Design review of a minibinder against the LppP/LprE lipoprotein

The target is the LppP/LprE lipoprotein of Corynebacterium appendicis, or possibly one domain of it.

Target sequence: MKRKNPKPKTETNPKGHEECDTDPANPEIHRAVDEVNDEYPNRFGGWKFTRRTTYDSCSDLSYASVVQAKQGNAQFGTLILMFHKGEYISIDSIYPQQAKEITPDGDSFTVLYKGWEALDAAGAANSESPNYNSTVTYYWDGAKVAHEGRIPNTSLTAR

Starting binder, 63 residues: LTEAHKAKAERIARRYLMVDFPSAEEAAEIIATGILPYLGIKPEGEALTYVKDLVRRLYEEQQ

Backbone model:
């Protein structure tokens, strides 16, 4: 039903469908990746966009998933870039995290983080890892990115 | 801390304060401890005190 037949004007922009950019190749994602590589360098080849994203230049909150470019068996670091109305605003955590799943829900998203510090502190086997995961939901509260749930792995000894 | 380190810490802190924090003290602790390793600096002593103070000021600017 693409029509251009009957209602060219209902969605005639100025900000109609053509102004909401959902393309994963949007330059703003690339600029955000460049910025995080400058601000949060890592020893694993830098940060690389996974192409998993809900980027939508009309959304109050969308994300783009980034991982360490070289994934050693000891480190599977992730970053989640967050955008408001298509502009990069922040990352999910300046501490190393492993986001095991990212589940969008409308203009919010929920992250399942590996709680590696809690696992280590308990002395638990890695097979018990699901007992130490942390679930955090991010959403736009009108001014900032708010969250429900505790962002894990922020130990002061993790330098 | 060099002036370049201070400028980078401020840029990072301003951006990360777009994520909510329940208090200036929690923001200062979490953010300052997280920033300094990216500058190659251990999060202790005068460097930590400086960045915590910076984060508190920036947090309060947003109130």
């Amino acid at each position: 039903m693409k029509r251009k037949n009957p209602k060219p004007k209902t969605e005639t922009n100025p900000k109609g469908h053509e102004e909401c950019d959902t393309d994963p190749a949007n330059p703003e994602i690339h600029r955000a990746v460049d910025e995080v590589n400058d601000e949060y360098p890592n020893r694993f080849g830098g940060w690389k966009f996974t192409r998993r994203t809900t980027y939508d230049s009309c959304s109050d909150l969308s994300y783009a998933s980034v991982v360490q470019a070289k994934q050693g068996n000891a480190q599977f670091g992730t970053l989640i870039l967050m955008f408001h109305k298509g502009e990069y605003i922040s990352i999910d955590s300046i501490y190393p995290q492993q986001a095991k799943e990212i589940t969008p829900d409308g203009d919010s998203f929920t992250v399942l983080y590996k709680g590696w510090e809690a696992l280590d502190a308990a002395g638990a086997a890695n097979s018990e890892s699901p007992n130490y995961n942390s679930t955090v939901t991010y959403y736009w509260d009108g001014a900032k990115v708010a969250h429900e749930g505790r962002i894990p792995n922020t130990s002061l000894t993790a330098r | 801390l060099t002036e370049a380190h201070k400028a980078k810490a401020e840029r990072i802190a301003r951006r990360y304060l777009m994520v909510d924090f329940p208090s200036a003290e929690e923001a200062a602790e979490i953010i300052a401890t997280g920033i300094l390793p990216y500058l190659g600096i251990k999060p202790e002593g005068e460097a930590l005190t400086y960045v915590k103070d910076l984060v508190r000021r920036l947090y309060e600017e947003q109130q």

The site on the target spans an acidic helical stretch (Glu35, Asp38, Glu39) followed by Tyr40, a strand and loop from Tyr88 to Tyr95, a patch from Trp140 to His147, and Leu156. The binder meets it mainly with its first two helices and the loop between them. Nothing here is measured in a laboratory: the structures are computed, and each outcome is a judgment of the predicted interface. Every round starts from the best design so far, called the template.

Round 1 makes Arg15→Ile in the first helix, and the result is a far poorer predicted binder. Arg15 forms a salt bridge with target Glu35, lies against target Tyr88 and hydrogen bonds to the target backbone at Tyr88 and Ile89. Isoleucine has neither the charge nor the side-chain donors for those polar contacts, which may be why the variant cannot be placed reliably.

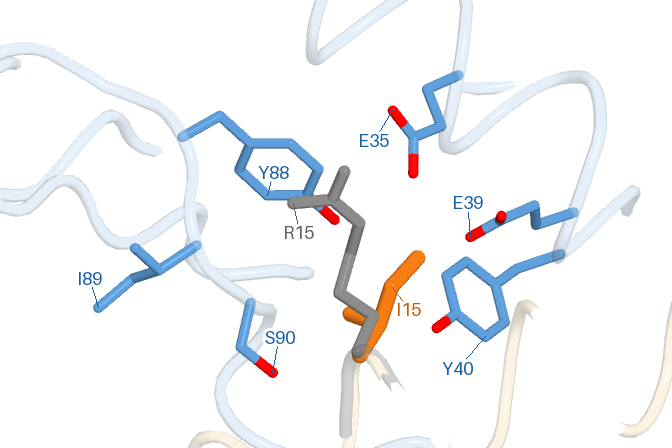
Arg15→Ile overlaid on the template's pose, with the old side chain gray, the new one orange, and target residues including Glu35, Tyr88 and Ile89 blue. Dashes in these pictures mark polar contacts in a single prediction; the description keeps to bonds found in a majority of the models.

With Tyr16→Asp, round 2 comes out far behind in the prediction. The tyrosine, also in the first helix, lies along target residues Ile91 to Ile94 and hydrogen bonds to the backbone of target Asp92. No dependable binding mode emerges with aspartate. A plausible reason is that it brings a negative charge near that target aspartate while covering much less surface.

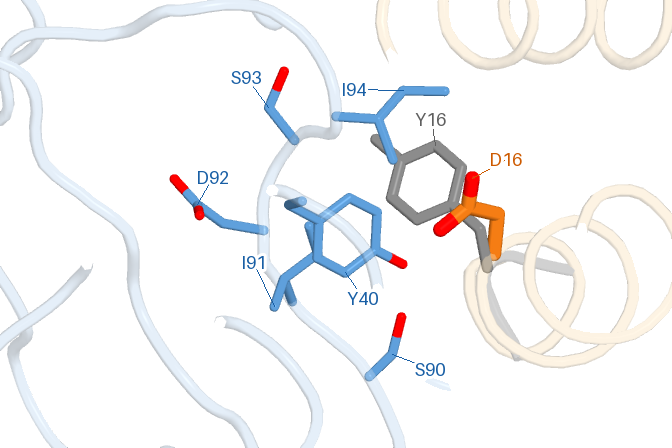
Tyr16→Asp overlaid on the template's pose, beside target Ile91, Asp92, Ser93 and Ile94.

Round 3 tries Arg11→Met in the first helix and is predicted to bind more weakly. The arginine only grazes target Glu39, whereas methionine rests against it. Binder Lys8 loses its packing on that glutamate, and binder Arg15 gains a salt bridge to it. Positive charge beside this acidic helix may be useful even without close contact.

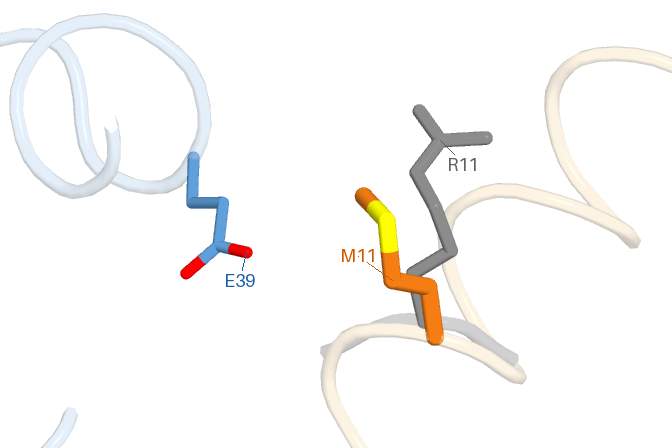
Arg11→Met next to target Glu39.

Round 4 pairs Ile12→Ser in the first helix with Pro43→Glu in a loop, giving a poorer predicted binder. Ile12 sits against target Glu39 and Tyr40; serine keeps only the tyrosine, adding a hydrogen bond to it. Glu43 brushes target Thr157, and binder Leu17 loses its backbone hydrogen bond to target Lys144. Reduced nonpolar cover or a looser loop could be responsible, but the edits cannot be separated.

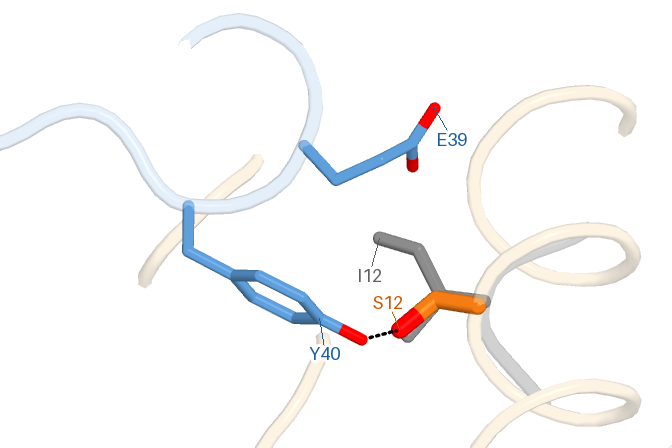
Ile12→Ser with target Glu39 and Tyr40.

In round 5, Thr33→His and Tyr38→Leu, both in the second helix, together come out ahead in the prediction. Thr33 rests on target Leu156, while histidine makes only glancing contact with target Tyr95, Thr157 and Arg159. Leu38 stays against target Tyr40 but gives up the tyrosine's packing and hydrogen bond at target Ile94. Binder Lys8 gains a hydrogen bond to the backbone of target Glu39. These contacts do not readily explain the gain, and neither edit can take sole credit. Both enter the template.

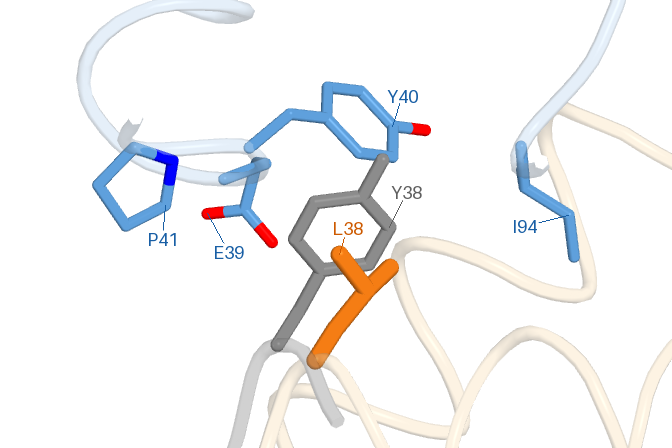
Tyr38→Leu near target Tyr40, Pro41 and Ile94.

Tyr16→Trp, in round 6, is predicted to bind far more weakly. Tryptophan keeps the hydrogen bond to the backbone of target Asp92, but its packing shifts along the target, leaving Ile91 and Asp92 and reaching Tyr95. The larger ring may fit this stretch badly, although the contacts alone would not suggest so large a loss.

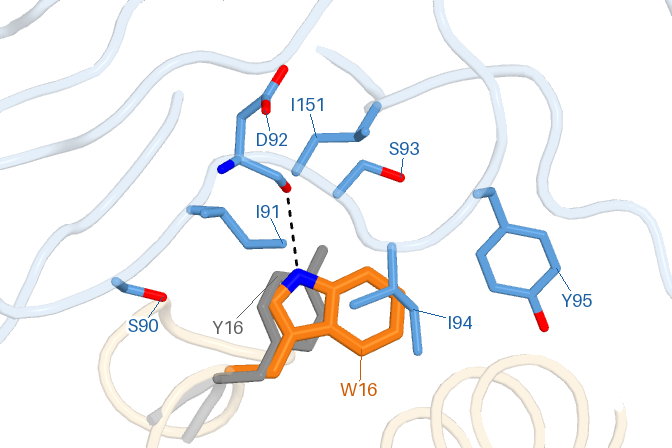
Tyr16→Trp along target residues Ser90 to Tyr95.

Round 7 combines Gly34→Thr in the second helix with Gln62→Arg in the third, and falls far behind in the prediction. In the template, the Gly34 backbone hydrogen bonds to target Tyr95, and Gln62 touches and hydrogen bonds to target Lys144. The variant has no trustworthy placement. Threonine could crowd the target tyrosine, arginine could repel the target lysine, or both.

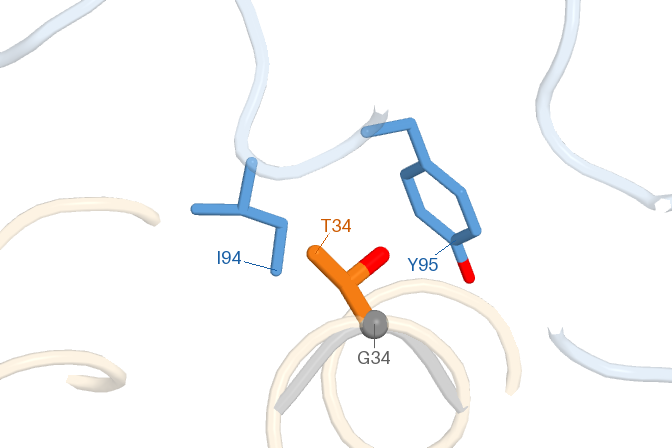
Gly34→Thr overlaid on the template's pose, by target Ile94 and Tyr95.

Met18→Ala in the first helix and Leu38→Lys in the second make round 8 a much poorer predicted binder. The template's methionine lies against target Trp140 and its leucine against target Tyr40, while the variant's position is uncertain. One edit shrinks a nonpolar side chain and the other puts a charge in place of one, so either could spoil the packing on these aromatic rings.

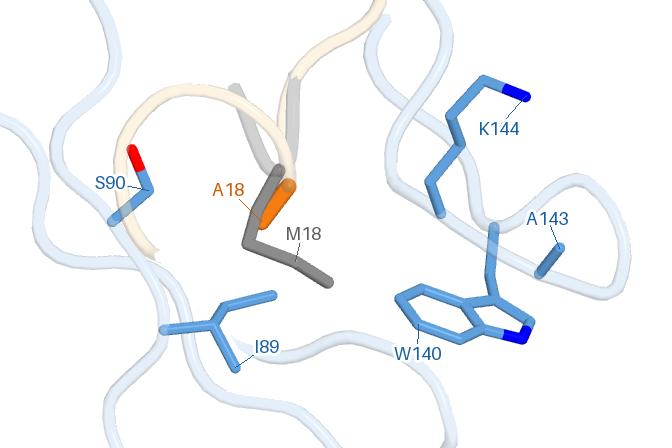
Met18→Ala near target Ile89, Trp140 and Lys144.

Round 9 makes Ile12→Phe and, in the second helix, Ile30→Val; predicted binding is much weaker. Both positions keep their target partners, Glu39 and Tyr40 for the first and Tyr95 for the second. However, binder Lys8 loses its hold on target Glu39, and binder Arg15 its hydrogen bond to the backbone of target Tyr88. The bulky phenylalanine may displace its neighbours, though a cost from valine cannot be excluded.

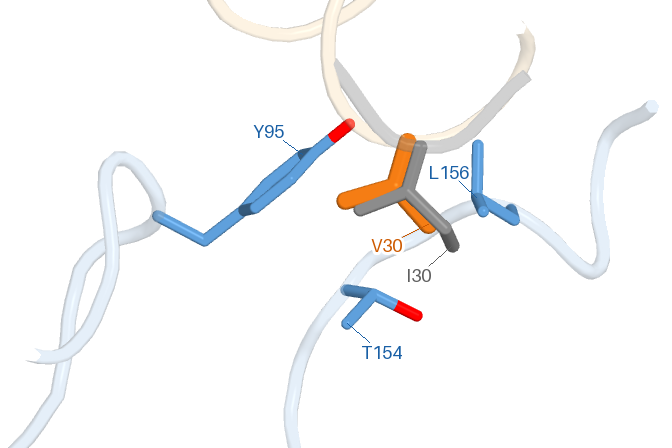
Ile30→Val with target Tyr95, Thr154 and Leu156.

Round 10, Ile35→Trp in the second helix, comes out behind in the prediction. Isoleucine scarcely reaches target Ile94, whereas tryptophan lies against target Tyr40 and Ile94 and hydrogen bonds to the backbone of target Glu39. Meanwhile binder Tyr16 leaves target Asp92 and bonds to the backbone of target Ile94 instead. The large ring seems to win its contacts by disturbing an existing arrangement.

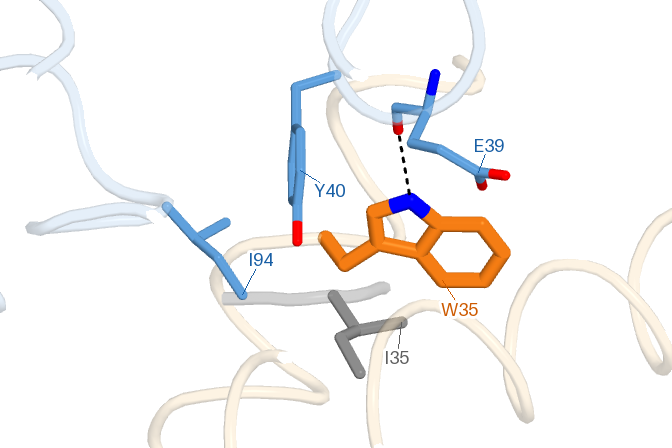
Ile35→Trp among target Glu39, Tyr40 and Ile94.

Ile12→Val leaves predicted binding about unchanged in round 11. Valine loses contact with target Glu39 but stays against target Tyr40, suggesting that a compact nonpolar group on that ring is sufficient. The template keeps isoleucine.

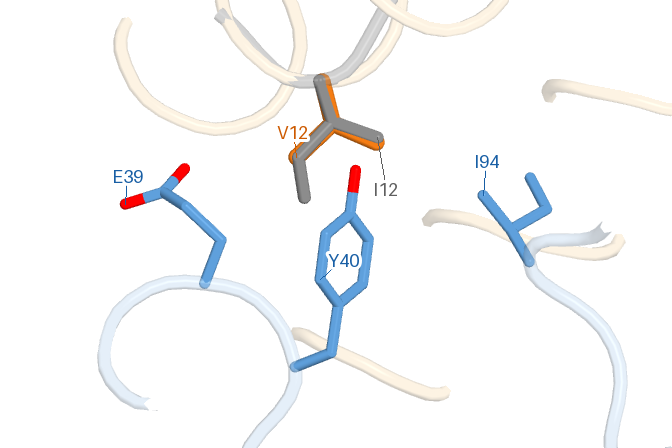
Ile12→Val beside target Glu39, Tyr40 and Ile94.

Round 12 introduces Tyr16→Gln, which is predicted to bind more tightly. Of the tyrosine's contacts, glutamine keeps only the one with target Ile94. Next door, binder Arg15 gains packing on target Ile89 and a hydrogen bond to its backbone, while binder Leu17 loses its bond to target Lys144. A slim, neutral side chain may let the helix settle against the strand, avoiding both aspartate's charge and tryptophan's bulk. Gln16 joins the template.

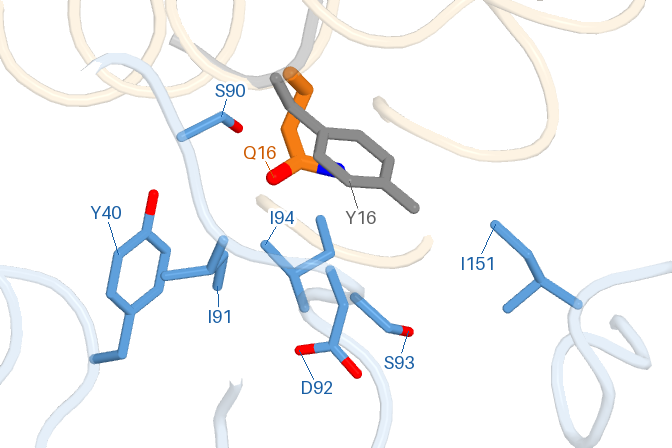
Tyr16→Gln along target residues Ser90 to Ile94.

Round 13 couples Lys8→Tyr in the first helix with Leu38→Phe and comes out roughly level in the prediction. Tyr8 reproduces the lysine's packing and hydrogen bond at target Glu39. Phe38 keeps target Tyr40 and also reaches target Pro41 and Ile94. The added contact brings no evident net benefit, and neither edit is kept.

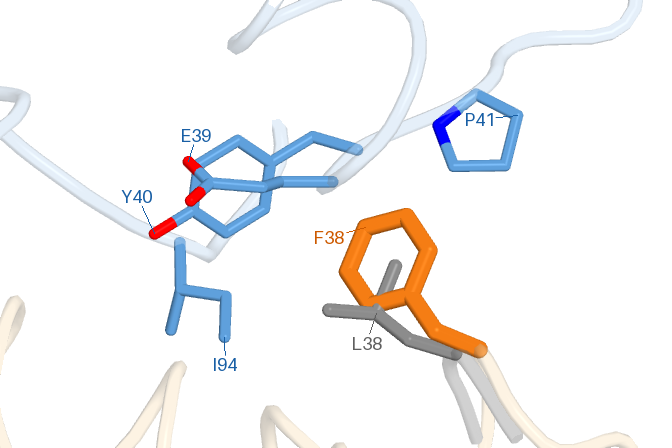
Leu38→Phe with target Tyr40, Pro41 and Ile94.

Round 14 applies Arg15→Ile to the current template and yields a poorer predicted binder. The salt bridge to target Glu35 and the contacts with target Tyr88 and Ile89 disappear. Isoleucine sits against target Ser90 and retains the hydrogen bond to it, which comes from the binder's backbone. The penalty is smaller than in round 1, so the cost of an edit appears to depend on the surrounding sequence.

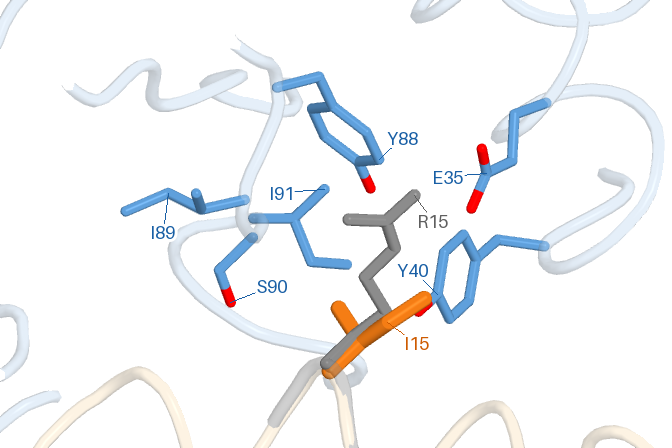
Arg15→Ile near target Glu35, Tyr88, Ile89 and Ser90.

With Ile12→Asp and Arg15→Glu, round 15 is predicted to bind far more weakly. The binder adopts a different pose: position 12 leaves target Tyr40 without finding a stable partner, and Glu15 merely skims target Asn73, Ala74 and Gln75, in place of all the arginine's contacts. Repulsion from the acidic helix is a likely cause, with each edit's share unknown.

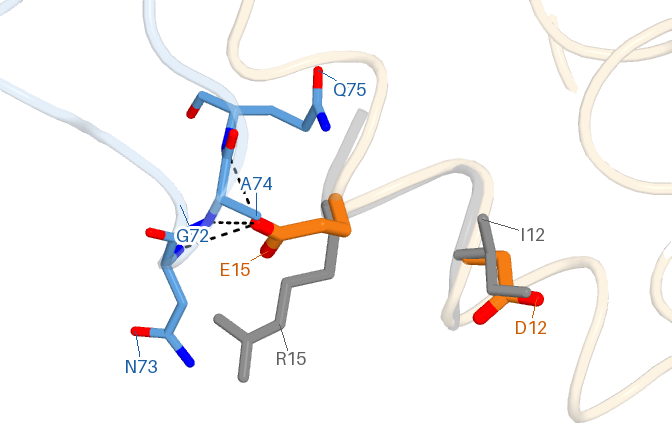
Arg15→Glu and Ile12→Asp by target residues Gly72 to Gln75, with the template overlaid on the variant's pose.

Round 16 tests Ile30→Leu, and the prediction hardly moves. Leucine keeps the backbone hydrogen bond to target Tyr95 but no longer lies against that residue, so this packing appears dispensable. Isoleucine stays in the template.

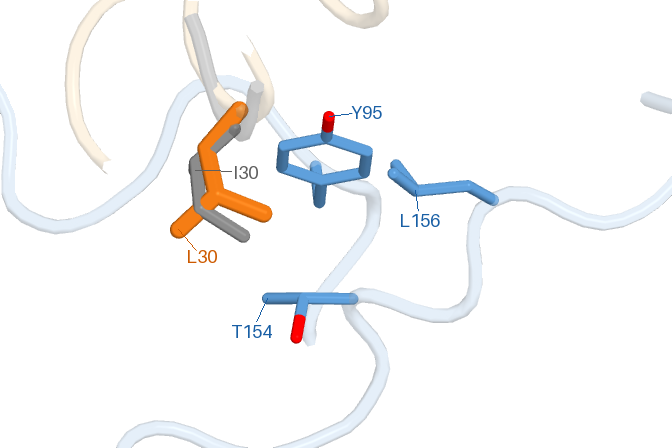
Ile30→Leu beside target Tyr95, Thr154 and Leu156.

Gly34→Trp puts round 17 far behind in the prediction. Glycine brings its backbone close enough to hydrogen bond with target Tyr95, and with tryptophan no convincing complex is found. This single edit suggests there is little room for a side chain here, which also fits the threonine variant in round 7.

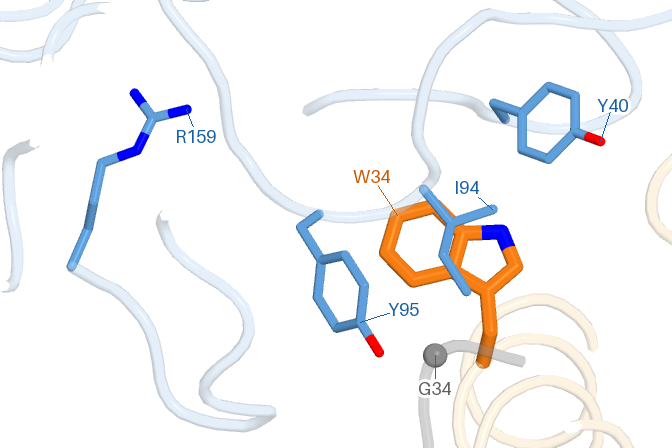
Gly34→Trp overlaid on the template's pose, near target Tyr40, Ile94, Tyr95 and Arg159.

Round 18 makes Gln16→Tyr and Met18→Ile, producing a much poorer predicted binder. Tyrosine spreads from target Ile94 onto Asp92 and Ser93. Ile18 touches target Ile89 but lacks the methionine's backbone-to-backbone hydrogen bond with target Val145. Undoing round 12 accounts for part of the loss; the rest may arise because isoleucine, branched close to the backbone, disturbs that pairing.

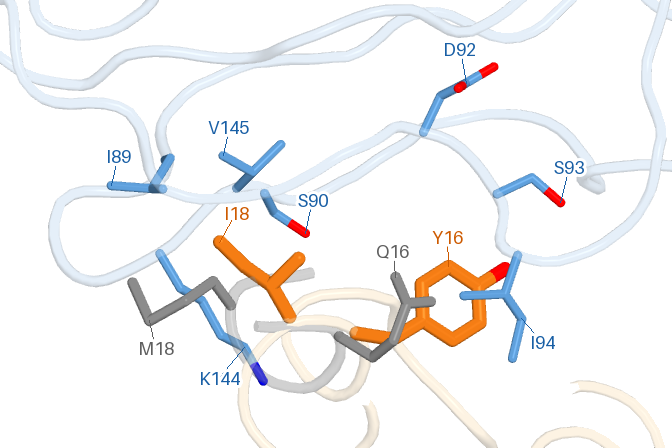
Gln16→Tyr and Met18→Ile with target Ile89, Asp92, Ile94 and Val145.

In round 19, Lys8→Thr is predicted to bind about as well as the template. Threonine gives up the lysine's contacts with target Glu39 and makes no lasting ones of its own. Binder Gln16 gains a hydrogen bond to target Tyr40 and binder Leu38 reaches target Ile94, which may compensate. The edit is not kept.

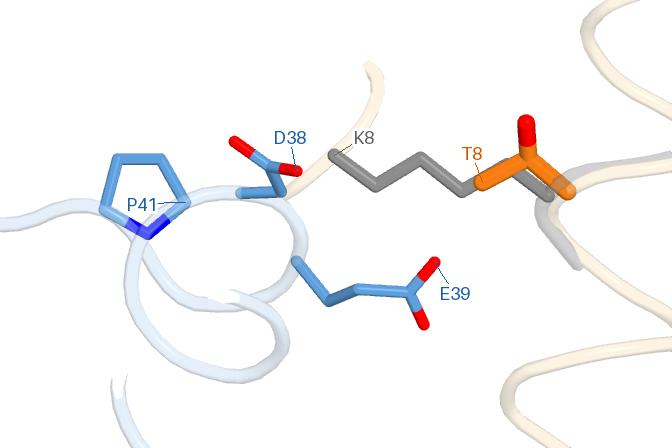
Lys8→Thr near target Asp38, Glu39 and Pro41.

The best design overall is the template from round 12, carrying Tyr16→Gln, Thr33→His and Tyr38→Leu. It is a better predicted binder than the start, and its interface is modelled with confidence.

Final sequence: LTEAHKAKAERIARRQLMVDFPSAEEAAEIIAHGILPLLGIKPEGEALTYVKDLVRRLYEEQQ

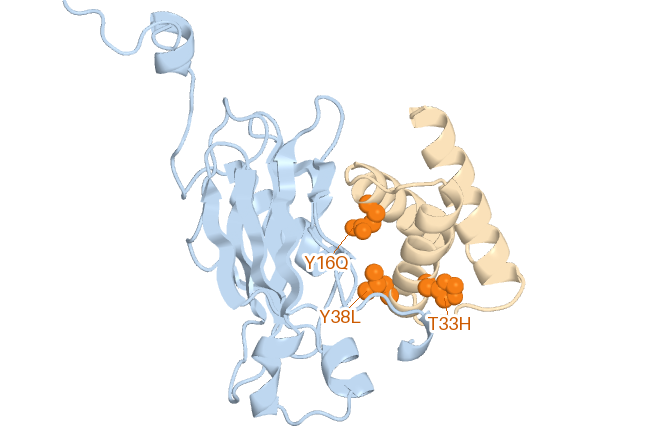
The whole final complex, with the target pale blue, the binder pale orange, and the side chains that differ from the start as orange spheres.

On the binder's first helix, the predictions favor arginine at position 15, linking target Glu35 to the target backbone at Tyr88 and Ile89. They also favor arginine over methionine at 11, where it forms a salt bridge with target Glu39 in the final model. Position 12 suits isoleucine or valine against target Tyr40, and position 16 does best with neutral glutamine beside target Ile94. Binder Met18 is worth keeping, since its backbone pairs with target Val145. Binder Asp20 shares that pairing and hydrogen bonds to target His147, though it is never varied.

On the second helix, the predictions favor glycine at 34 against target Tyr95, and histidine at 33 together with leucine at 38, which in the final model rest on target Leu156 and Tyr40 respectively. Binder position 30 accepts leucine, and position 8 is also tolerant. The predictions go against aspartate at binder position 16, paired acidic residues at 12 and 15, and tryptophan at 16, 34 or 35. Serine or phenylalanine at 12, alanine or isoleucine at 18, lysine at 38 and arginine at 62 are suspect, but appear only alongside other edits. Across this site, preserving backbone hydrogen bonds and complementary charge is predicted to serve better than adding bulk for more contact.